# Reading a nanobody's interface with an acyl-CoA thioesterase

The surface this nanobody covers on an acyl-CoA thioesterase from Burkholderiales is a patch of strands and loops, with exposed tryptophans and prolines among polar and charged side chains.

Target sequence: MISSDHPFDQAILLVPAESGTYSGHTSEHYWNAISPFGGTTVATLLQAMLQHPHRLGDPLSMTVNFAGPIRQGEFTVQATVARSGRSTQHWQMEIRQAGDEQPVVTGTAVFAVRRDTWSDTEATLPDAAPPTALARYEPPTKVPFLQMYDMRYADCDPLAGGADSTTQCWISDVPPRRLDFPSIAAYCDSFVPRLFVRKGGARPISTVTLSINFHVDSAALAQQHGRHAFGKARANAFNGGYYDQEGQLWAEDGTLLATTHQLVWFRE

Starting nanobody sequence: QLQLVESGGGLVQAGGSLRLSCTASGSTLWMGWFRQGPGKEREFVAVIYVVFGITYYVDSVKGRFTISRDNAKNTLYLQMNSLKSEDTAVYYCAANGPDDIHEEYWGKGTRVTVSS

Here is the predicted structure of the unmutated complex.
Amino acid sequence: MISSDHPFDQAILLVPAESGTYSGHTSEHYWNAISPFGGTTVATLLQAMLQHPHRLGDPLSMTVNFAGPIRQGEFTVQATVARSGRSTQHWQMEIRQAGDEQPVVTGTAVFAVRRDTWSDTEATLPDAAPPTALARYEPPTKVPFLQMYDMRYADCDPLAGGADSTTQCWISDVPPRRLDFPSIAAYCDSFVPRLFVRKGGARPISTVTLSINFHVDSAALAQQHGRHAFGKARANAFNGGYYDQEGQLWAEDGTLLATTHQLVWFRE
Amino acid sequence: QLQLVESGGGLVQAGGSLRLSCTASGSTLWMGWFRQGPGKEREFVAVIYVVFGITYYVDSVKGRFTISRDNAKNTLYLQMNSLKSEDTAVYYCAANGPDDIHEEYWGKGTRVTVSS
């Protein structure tokens, strides 16, 4: 049951339906140019598994394929345990809409029970100005979902253009919201498109696939009290109408939250 | 298959105006204008996203060109004002396919010549 008035919680709200399925609805707050913001799509898929009665442990990884655009209105999420062991659990997911013979979104995920082992993190939070020392970025156009995030770029202009696709950005929800697994998933799709960074402006793009590796469990997240996450992202290649983006996401205290990678179709 | 048919090109004096049109044979989620000048690679000009009417422009045309769409007629427009000689190009209409957003379709183009 959703007990929050926060627009993000309402956007990822799922109502149980037939066994293994959920009913959801698109949110105008979280609309992108063509379809819903992919971050809420990924977060909605994650929410289906988080609230599923057969869930084991916490998210470890997920991969989401954006096979077609989600139309405004209702959609059905199917989340199925493909294999469950004692400490790892493998999922398959789809999103379908009425009138479609094929799913518009497919994906896989792994949930796991983390163990008490030796630990070390090599990907340290970059040295950057704190969010209080940076101005909230005002996007040049009013894509709806961008209004739902406070983004503050560190040492870069995300639309300057040029040879370097790297950005560094503090992100938080508007209105303020706690950091949880769905917010981490959404933030992993919130980076300014790499093509926009290189070309100095928007072009047609559409995410093809997105993967996320979670580097925290629920206990680690319960200790996070800051409202911002720091994202660093870059492209490795633009080729043949596709580009990639690799990204890293940290909490304010330097905890590595996630690493992520996506492939994006583009026309320039 | 989606068909895109441009019209409205022609010869115009620098500082003048011209309006291009492009009619699509089916539904789209985005439509845009691209152009190719003599001896140059094709470049992006402007795009409109159908659901909320969000638009983007290349910097060199901002403030001079306006992209718009008549949703009922599936018709895309480009109002070009304060034209410069560097705007001389073949202008192409482009859009996504009706069944696959990663499939793109192109018109045959309409020529715009800006004389000084």

All the structures and changes in binding described here come from computation, not experiment. Numbering is sequential along each chain and follows no antibody scheme. Each step mutates the best design so far, called the incumbent.

## Step 1: I54Y/H102P

Binder I54 rests against target V143. Binder H102 hydrogen-bonds to target S206, touches V208 and W265, and makes a backbone hydrogen bond to W265. What does I54Y/H102P do to the interaction?

It is predicted to loosen it greatly, leaving no reliable model of the complex. Proline lacks both histidine's polar ring and a backbone NH, a plausible cause, although the two mutations are not separated.

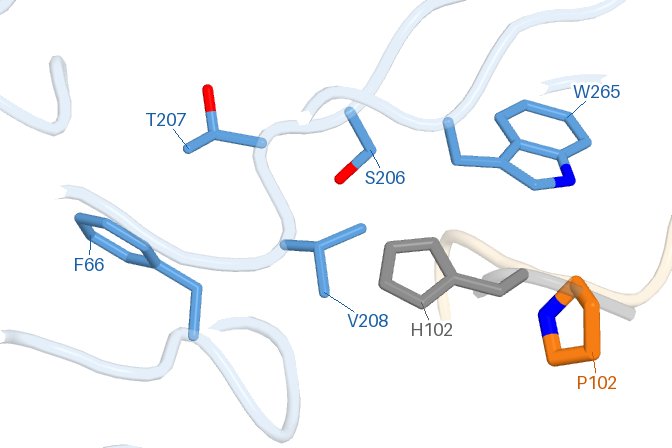
H102P is shown with the old side chain gray, the new one orange, and target residues including S206, V208 and W265 blue. Throughout, dashed lines are the polar contacts of just the one model drawn; the discussion ignores those that don't recur across predictions.

## Step 2: L29I/H102Y

Binder L29 lies against target I34 and P69, while binder H102 bonds to target S206 and W265. How would the affinity of L29I/H102Y compare with the incumbent's?

Predicted affinity is far lower, and the binder's placement is uncertain. Tyrosine may be too long for histidine's site, though isoleucine's different branching could also matter.

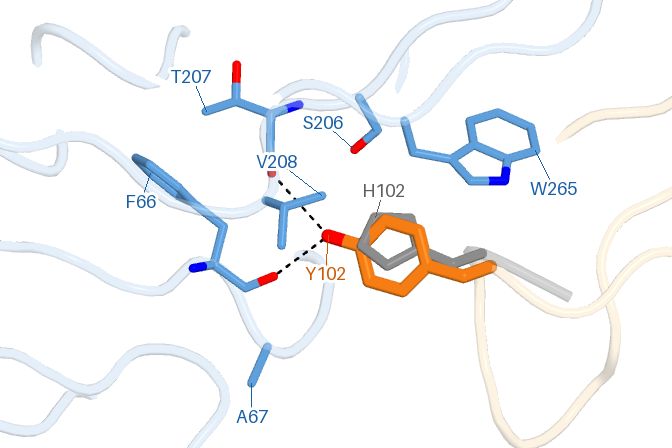
H102Y appears among target residues including F66, S206 and W265.

## Step 3: W30Y/E104Q

Binder W30 contacts target P204 and W265. Binder E104 touches target W265 and forms a salt bridge with R267. How does W30Y/E104Q fare against the incumbent?

It is expected to underperform badly, and no convincing bound arrangement emerges. The pair shrinks an aromatic surface and removes a salt bridge's negative charge; either could be responsible.

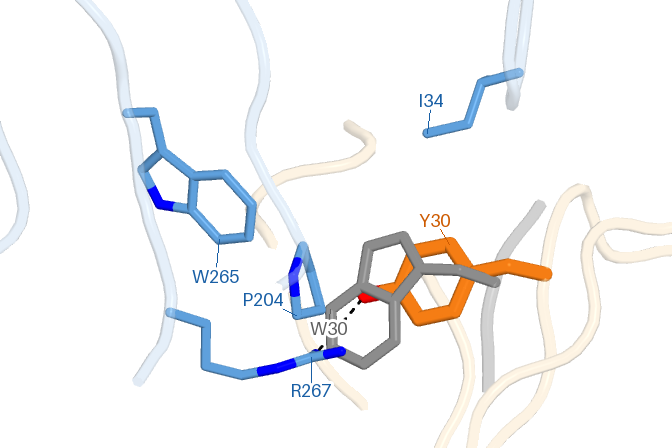
W30Y is drawn with target I34, P204, W265 and R267.

## Step 4: F52Y/Y56H

Binder F52 leans on target W31. Binder Y56 hydrogen-bonds to target T141 and lies against it and A202. Would you agree that F52Y/Y56H makes a better binder?

No, it is predicted to bind far worse, with no dependable placement. Both replacements are more polar and may suit these packing contacts less well, but their separate effects are unknown.

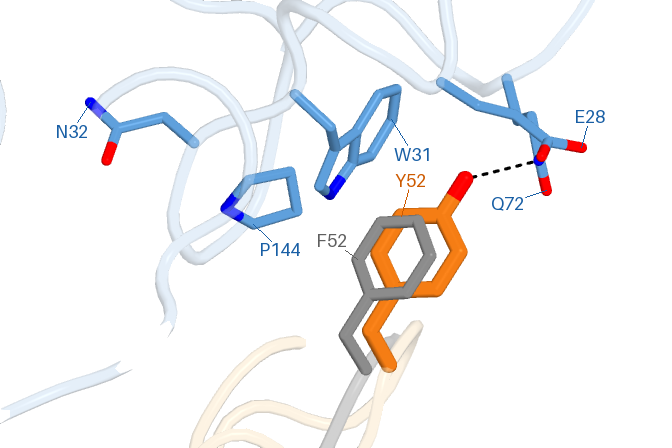
F52Y is shown near target residues including W31, Q72 and P144.

## Step 5: V51L

Binder V51 sits against target W31, in a loop. What does V51L do to the interaction?

Nothing notable happens to predicted binding, so the starting design remains the incumbent. Leucine still touches W31, suggesting that either aliphatic side chain serves. Binder R42 is no longer close to the similarly charged target R267, without evident benefit.

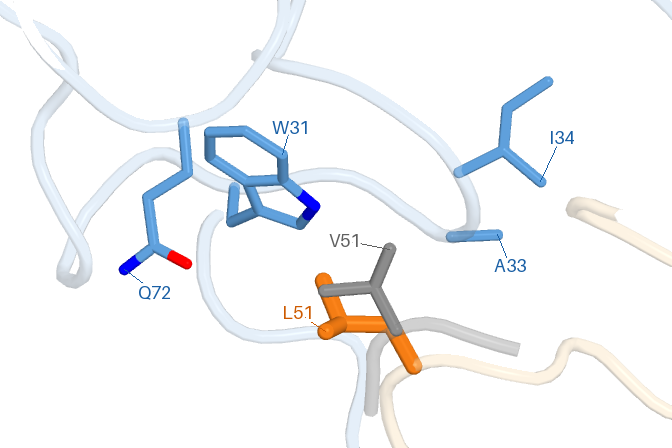
V51L appears beside target W31, A33, I34 and Q72.

## Step 6: V51L/E104D

Binder V51 touches target W31, and binder E104 meets target W265 while pairing with R267. Imagine a version differing only by V51L/E104D. How would its affinity compare?

Its predicted affinity is higher, and both mutations are carried forward. L51 and D104 keep the old contacts, and binder H102 gains a hydrogen bond to the backbone of target T207. Since V51L alone changes little, the gain points to E104D, at least alongside L51. The shorter acid may preserve the salt bridge while letting its loop settle against the target strand.

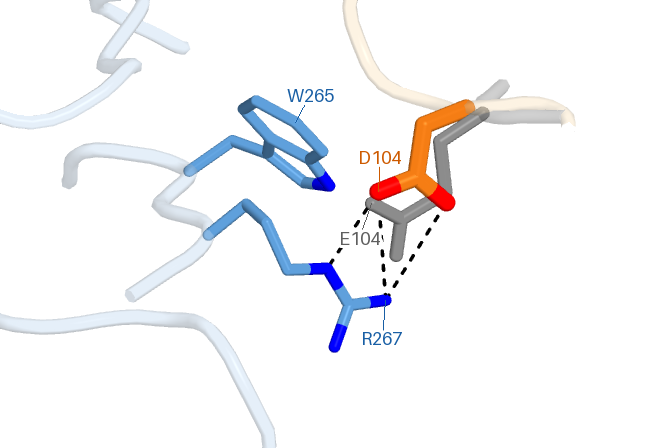
E104D is drawn with target W265 and R267.

## Step 7: D104H

Binder D104 now touches target W265 and supplies the salt bridge to R267. How does D104H perform against the new incumbent?

It is predicted to fall far short, with no trustworthy model of the complex. Histidine is bulkier and mostly neutral, so it probably cannot replace a carboxylate as arginine's partner.

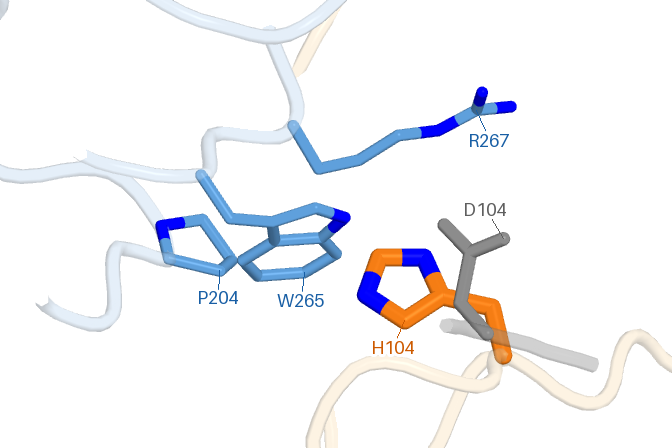
D104H is shown with target P204, W265 and R267.

## Step 8: D104S

The same binder aspartate, beside target W265 and R267, becomes serine. Is it fair to claim that D104S binds better?

No, computed binding is far worse, and the binder has no clear placement. Serine is small and polar, so bulk alone cannot explain both losses at this position. The missing negative charge is the likelier common cause.

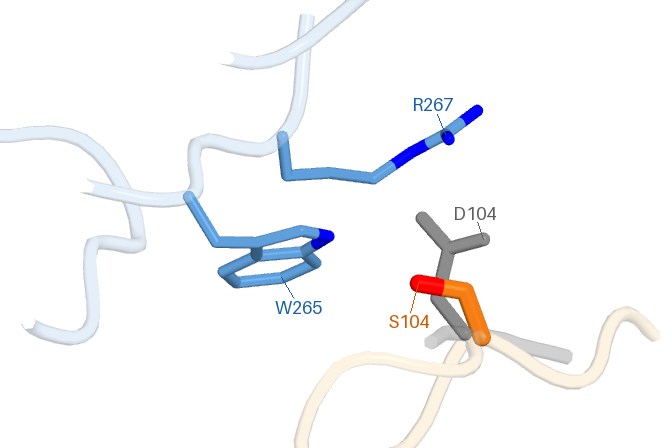
D104S appears next to target W265 and R267.

## Step 9: F52S/I101L

In the incumbent, binder F52 contacts target W31 and P144, and binder I101 contacts target G68 and P69. What does F52S/I101L do to the interaction?

The predicted interaction holds about level, and neither mutation is kept. L101 retains both contacts, but S52 only grazes target A33, and binder L51 loses touch with W31. Packing on W31 may be dispensable, unless L101 compensates in a way the contacts do not reveal.

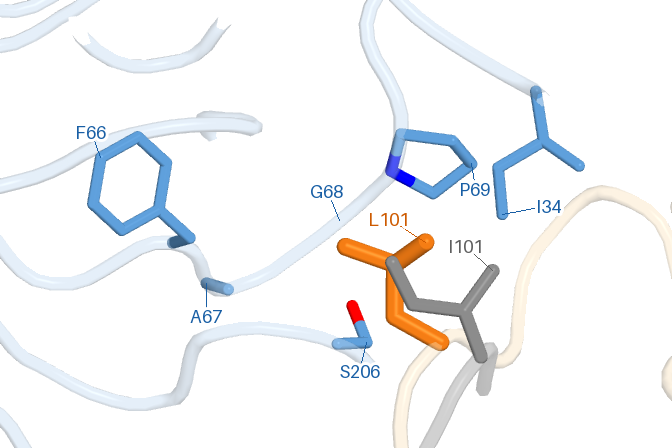
I101L is drawn among target residues including I34, G68 and P69.

## Step 10: L29I/N96E

Binder L29 rests on target I34 and P69, whereas binder N96 has no persistent target contact. What affinity would you expect from L29I/N96E relative to the incumbent?

Predicted affinity is much lower, with no settled binding geometry. L29I also features in step 2, which casts suspicion on it without isolating it. A new charge at 96 could instead disturb the binder loop that follows.

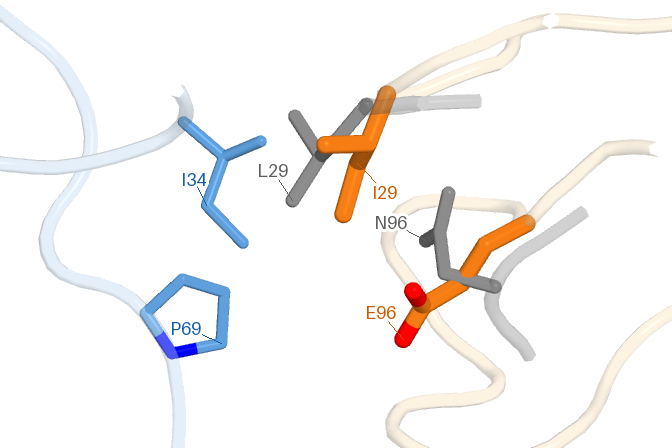
L29I/N96E is shown with target I34 and P69.

## Step 11: I54M/H102V

Binder I54 touches target T141 and V143. Binder H102 nestles against target V208 and hydrogen-bonds with S206, T207 and W265. How does I54M/H102V compare with the incumbent?

It is expected to do far worse, and the complex cannot be modelled with confidence. Valine cannot make histidine's side-chain hydrogen bonds. Their disruption could explain every H102 variant so far, although each carries a second mutation.

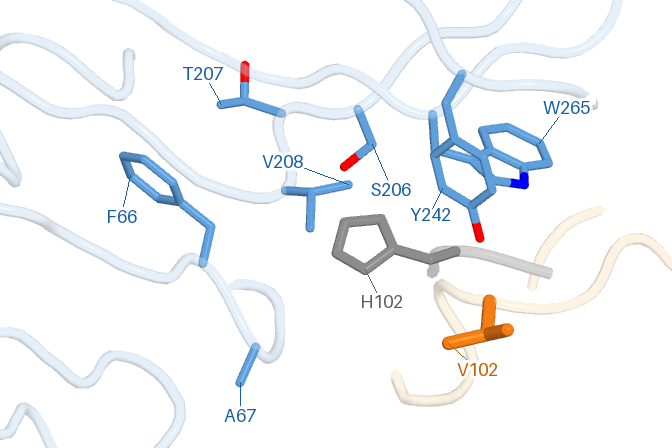
H102V is overlaid on the incumbent's pose near target residues including S206, T207, V208 and W265.

## Step 12: I54L/Y56V

Binder I54 meets target T141 and V143, while binder Y56 touches target T141 and A202 and hydrogen-bonds to T141. Do you agree that I54L/Y56V improves the binder?

No, predicted binding is about equal, and the incumbent stays. L54 keeps only T141, and V56 keeps only A202. The tyrosine ring and its hydrogen bond appear unnecessary, at least in this nonpolar pairing.

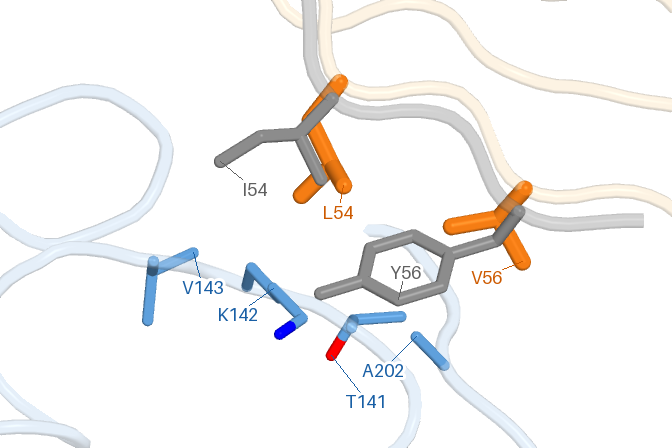
I54L/Y56V appears with target T141, K142, V143 and A202.

## Step 13: Y49D/Y56D

Binder Y49 covers target A33 and I34, and binder Y56 meets target T141 and A202. What does Y49D/Y56D do to the interaction?

It is predicted to loosen it sharply, leaving the binding orientation unresolved. Two short, charged side chains probably give up packing and are costly to strip of water against these largely nonpolar partners.

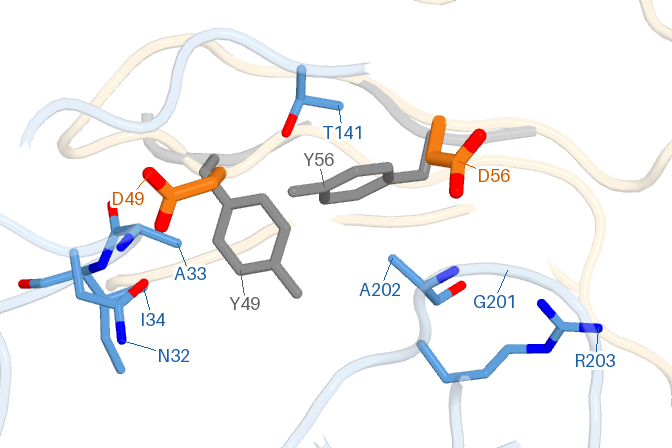
Y49D/Y56D is laid onto the incumbent's pose beside target residues including A33, I34, T141 and A202.

## Step 14: Y49K/Y56T

Take the same binder tyrosines, Y49 on target A33 and I34, and Y56 on target T141 and A202. How would affinity compare after Y49K/Y56T?

It is predicted to be far lower, again without a credible bound arrangement. Because position 56 accepts valine, similar in shape to threonine, in step 12, suspicion falls on replacing Y49 with either charge. A cost from polarity at 56 remains possible.

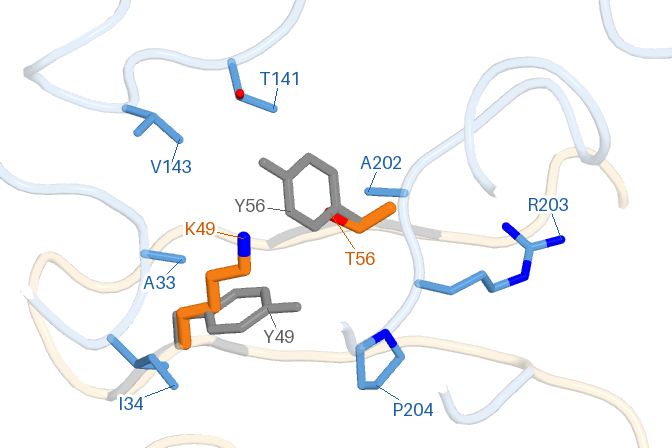
Y49K/Y56T is superimposed on the incumbent's pose with target residues including A33, I34, T141 and A202.

## Step 15: E103D

Binder E103 only brushes target W265. How does E103D fare against the incumbent?

It is predicted to outperform it and is carried forward. D103 makes equally faint contact with W265, so the contacts do not explain the gain. One possibility is that the shorter side chain favors a loop shape that suits its neighbors, H102 and D104.

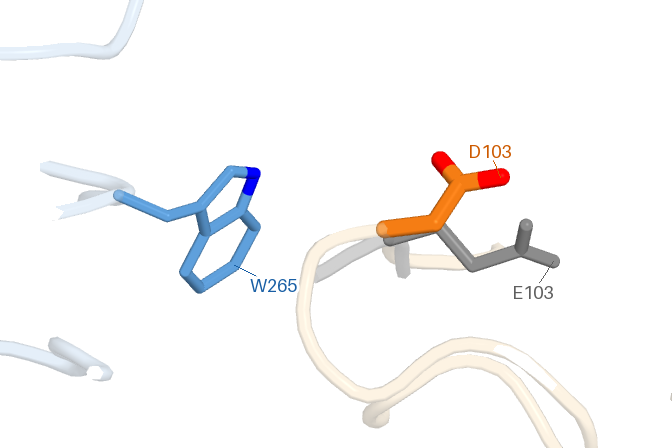
E103D is drawn beside target W265.

## Step 16: F52L/D99G

Binder F52 lies against target W31 and P144, while binder D99 makes no consistent contact. Would you accept the claim that F52L/D99G is a better binder?

Yes, it is predicted to bind better and becomes the incumbent. L52 keeps both contacts, G99 skims target P69, and binder I101 picks up contact with target G68. Glycine may ease a turn in the loop, or leucine may fit more comfortably; neither can be credited alone.

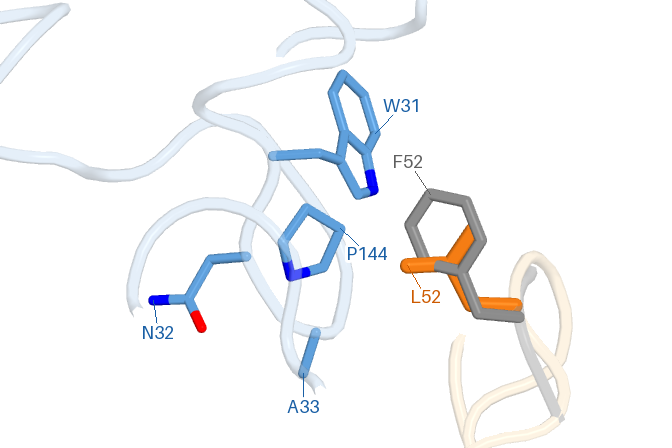
F52L is shown with target W31, N32, A33 and P144.

## The design with V51L/F52L/D99G/E103D/E104D

The best design overall has this sequence: QLQLVESGGGLVQAGGSLRLSCTASGSTLWMGWFRQGPGKEREFVAVIYVLLGITYYVDSVKGRFTISRDNAKNTLYLQMNSLKSEDTAVYYCAANGPGDIHDDYWGKGTRVTVSS

It is predicted to bind far better than the starting nanobody, and its interface is modelled with confidence.

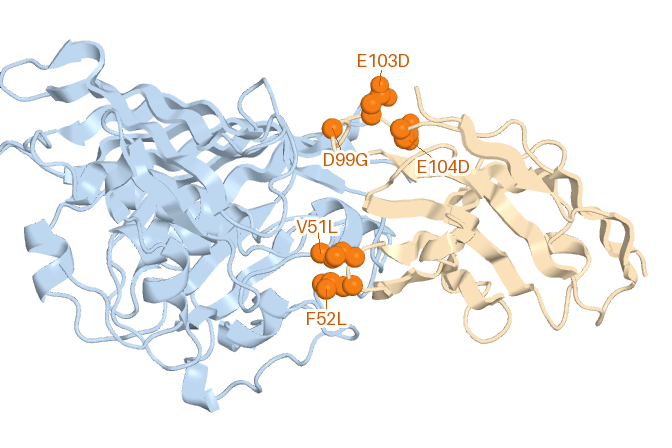
The whole final complex has the target in pale blue, the binder in pale orange, and side chains that differ from the start as orange spheres.

## What this target wants from a binder

The predictions favor an interface anchored on the target's strands and nearby R267. The clearest requirement is an acid at binder position 104 to pair with R267, preferably aspartate, with another aspartate at 103. Histidine at 102 appears well suited to hydrogen bonding along target S206 and T207 while resting on V208 and W265, though that evidence comes from paired mutations.

Around this center, the favored designs keep binder L29 against target I34 and P69, binder W30 against target P204 and W265, and binder Y49 against target A33 and I34. Binder F34, F44 and W106 also make contacts but are untested. Positions 51, 52, 54, 56 and 101 seem more forgiving and accept aliphatic side chains, with L52 and G99 favored together.

The predictions argue against removing the charge at 104 and, less directly, against replacing H102 or putting a charged side chain at 49.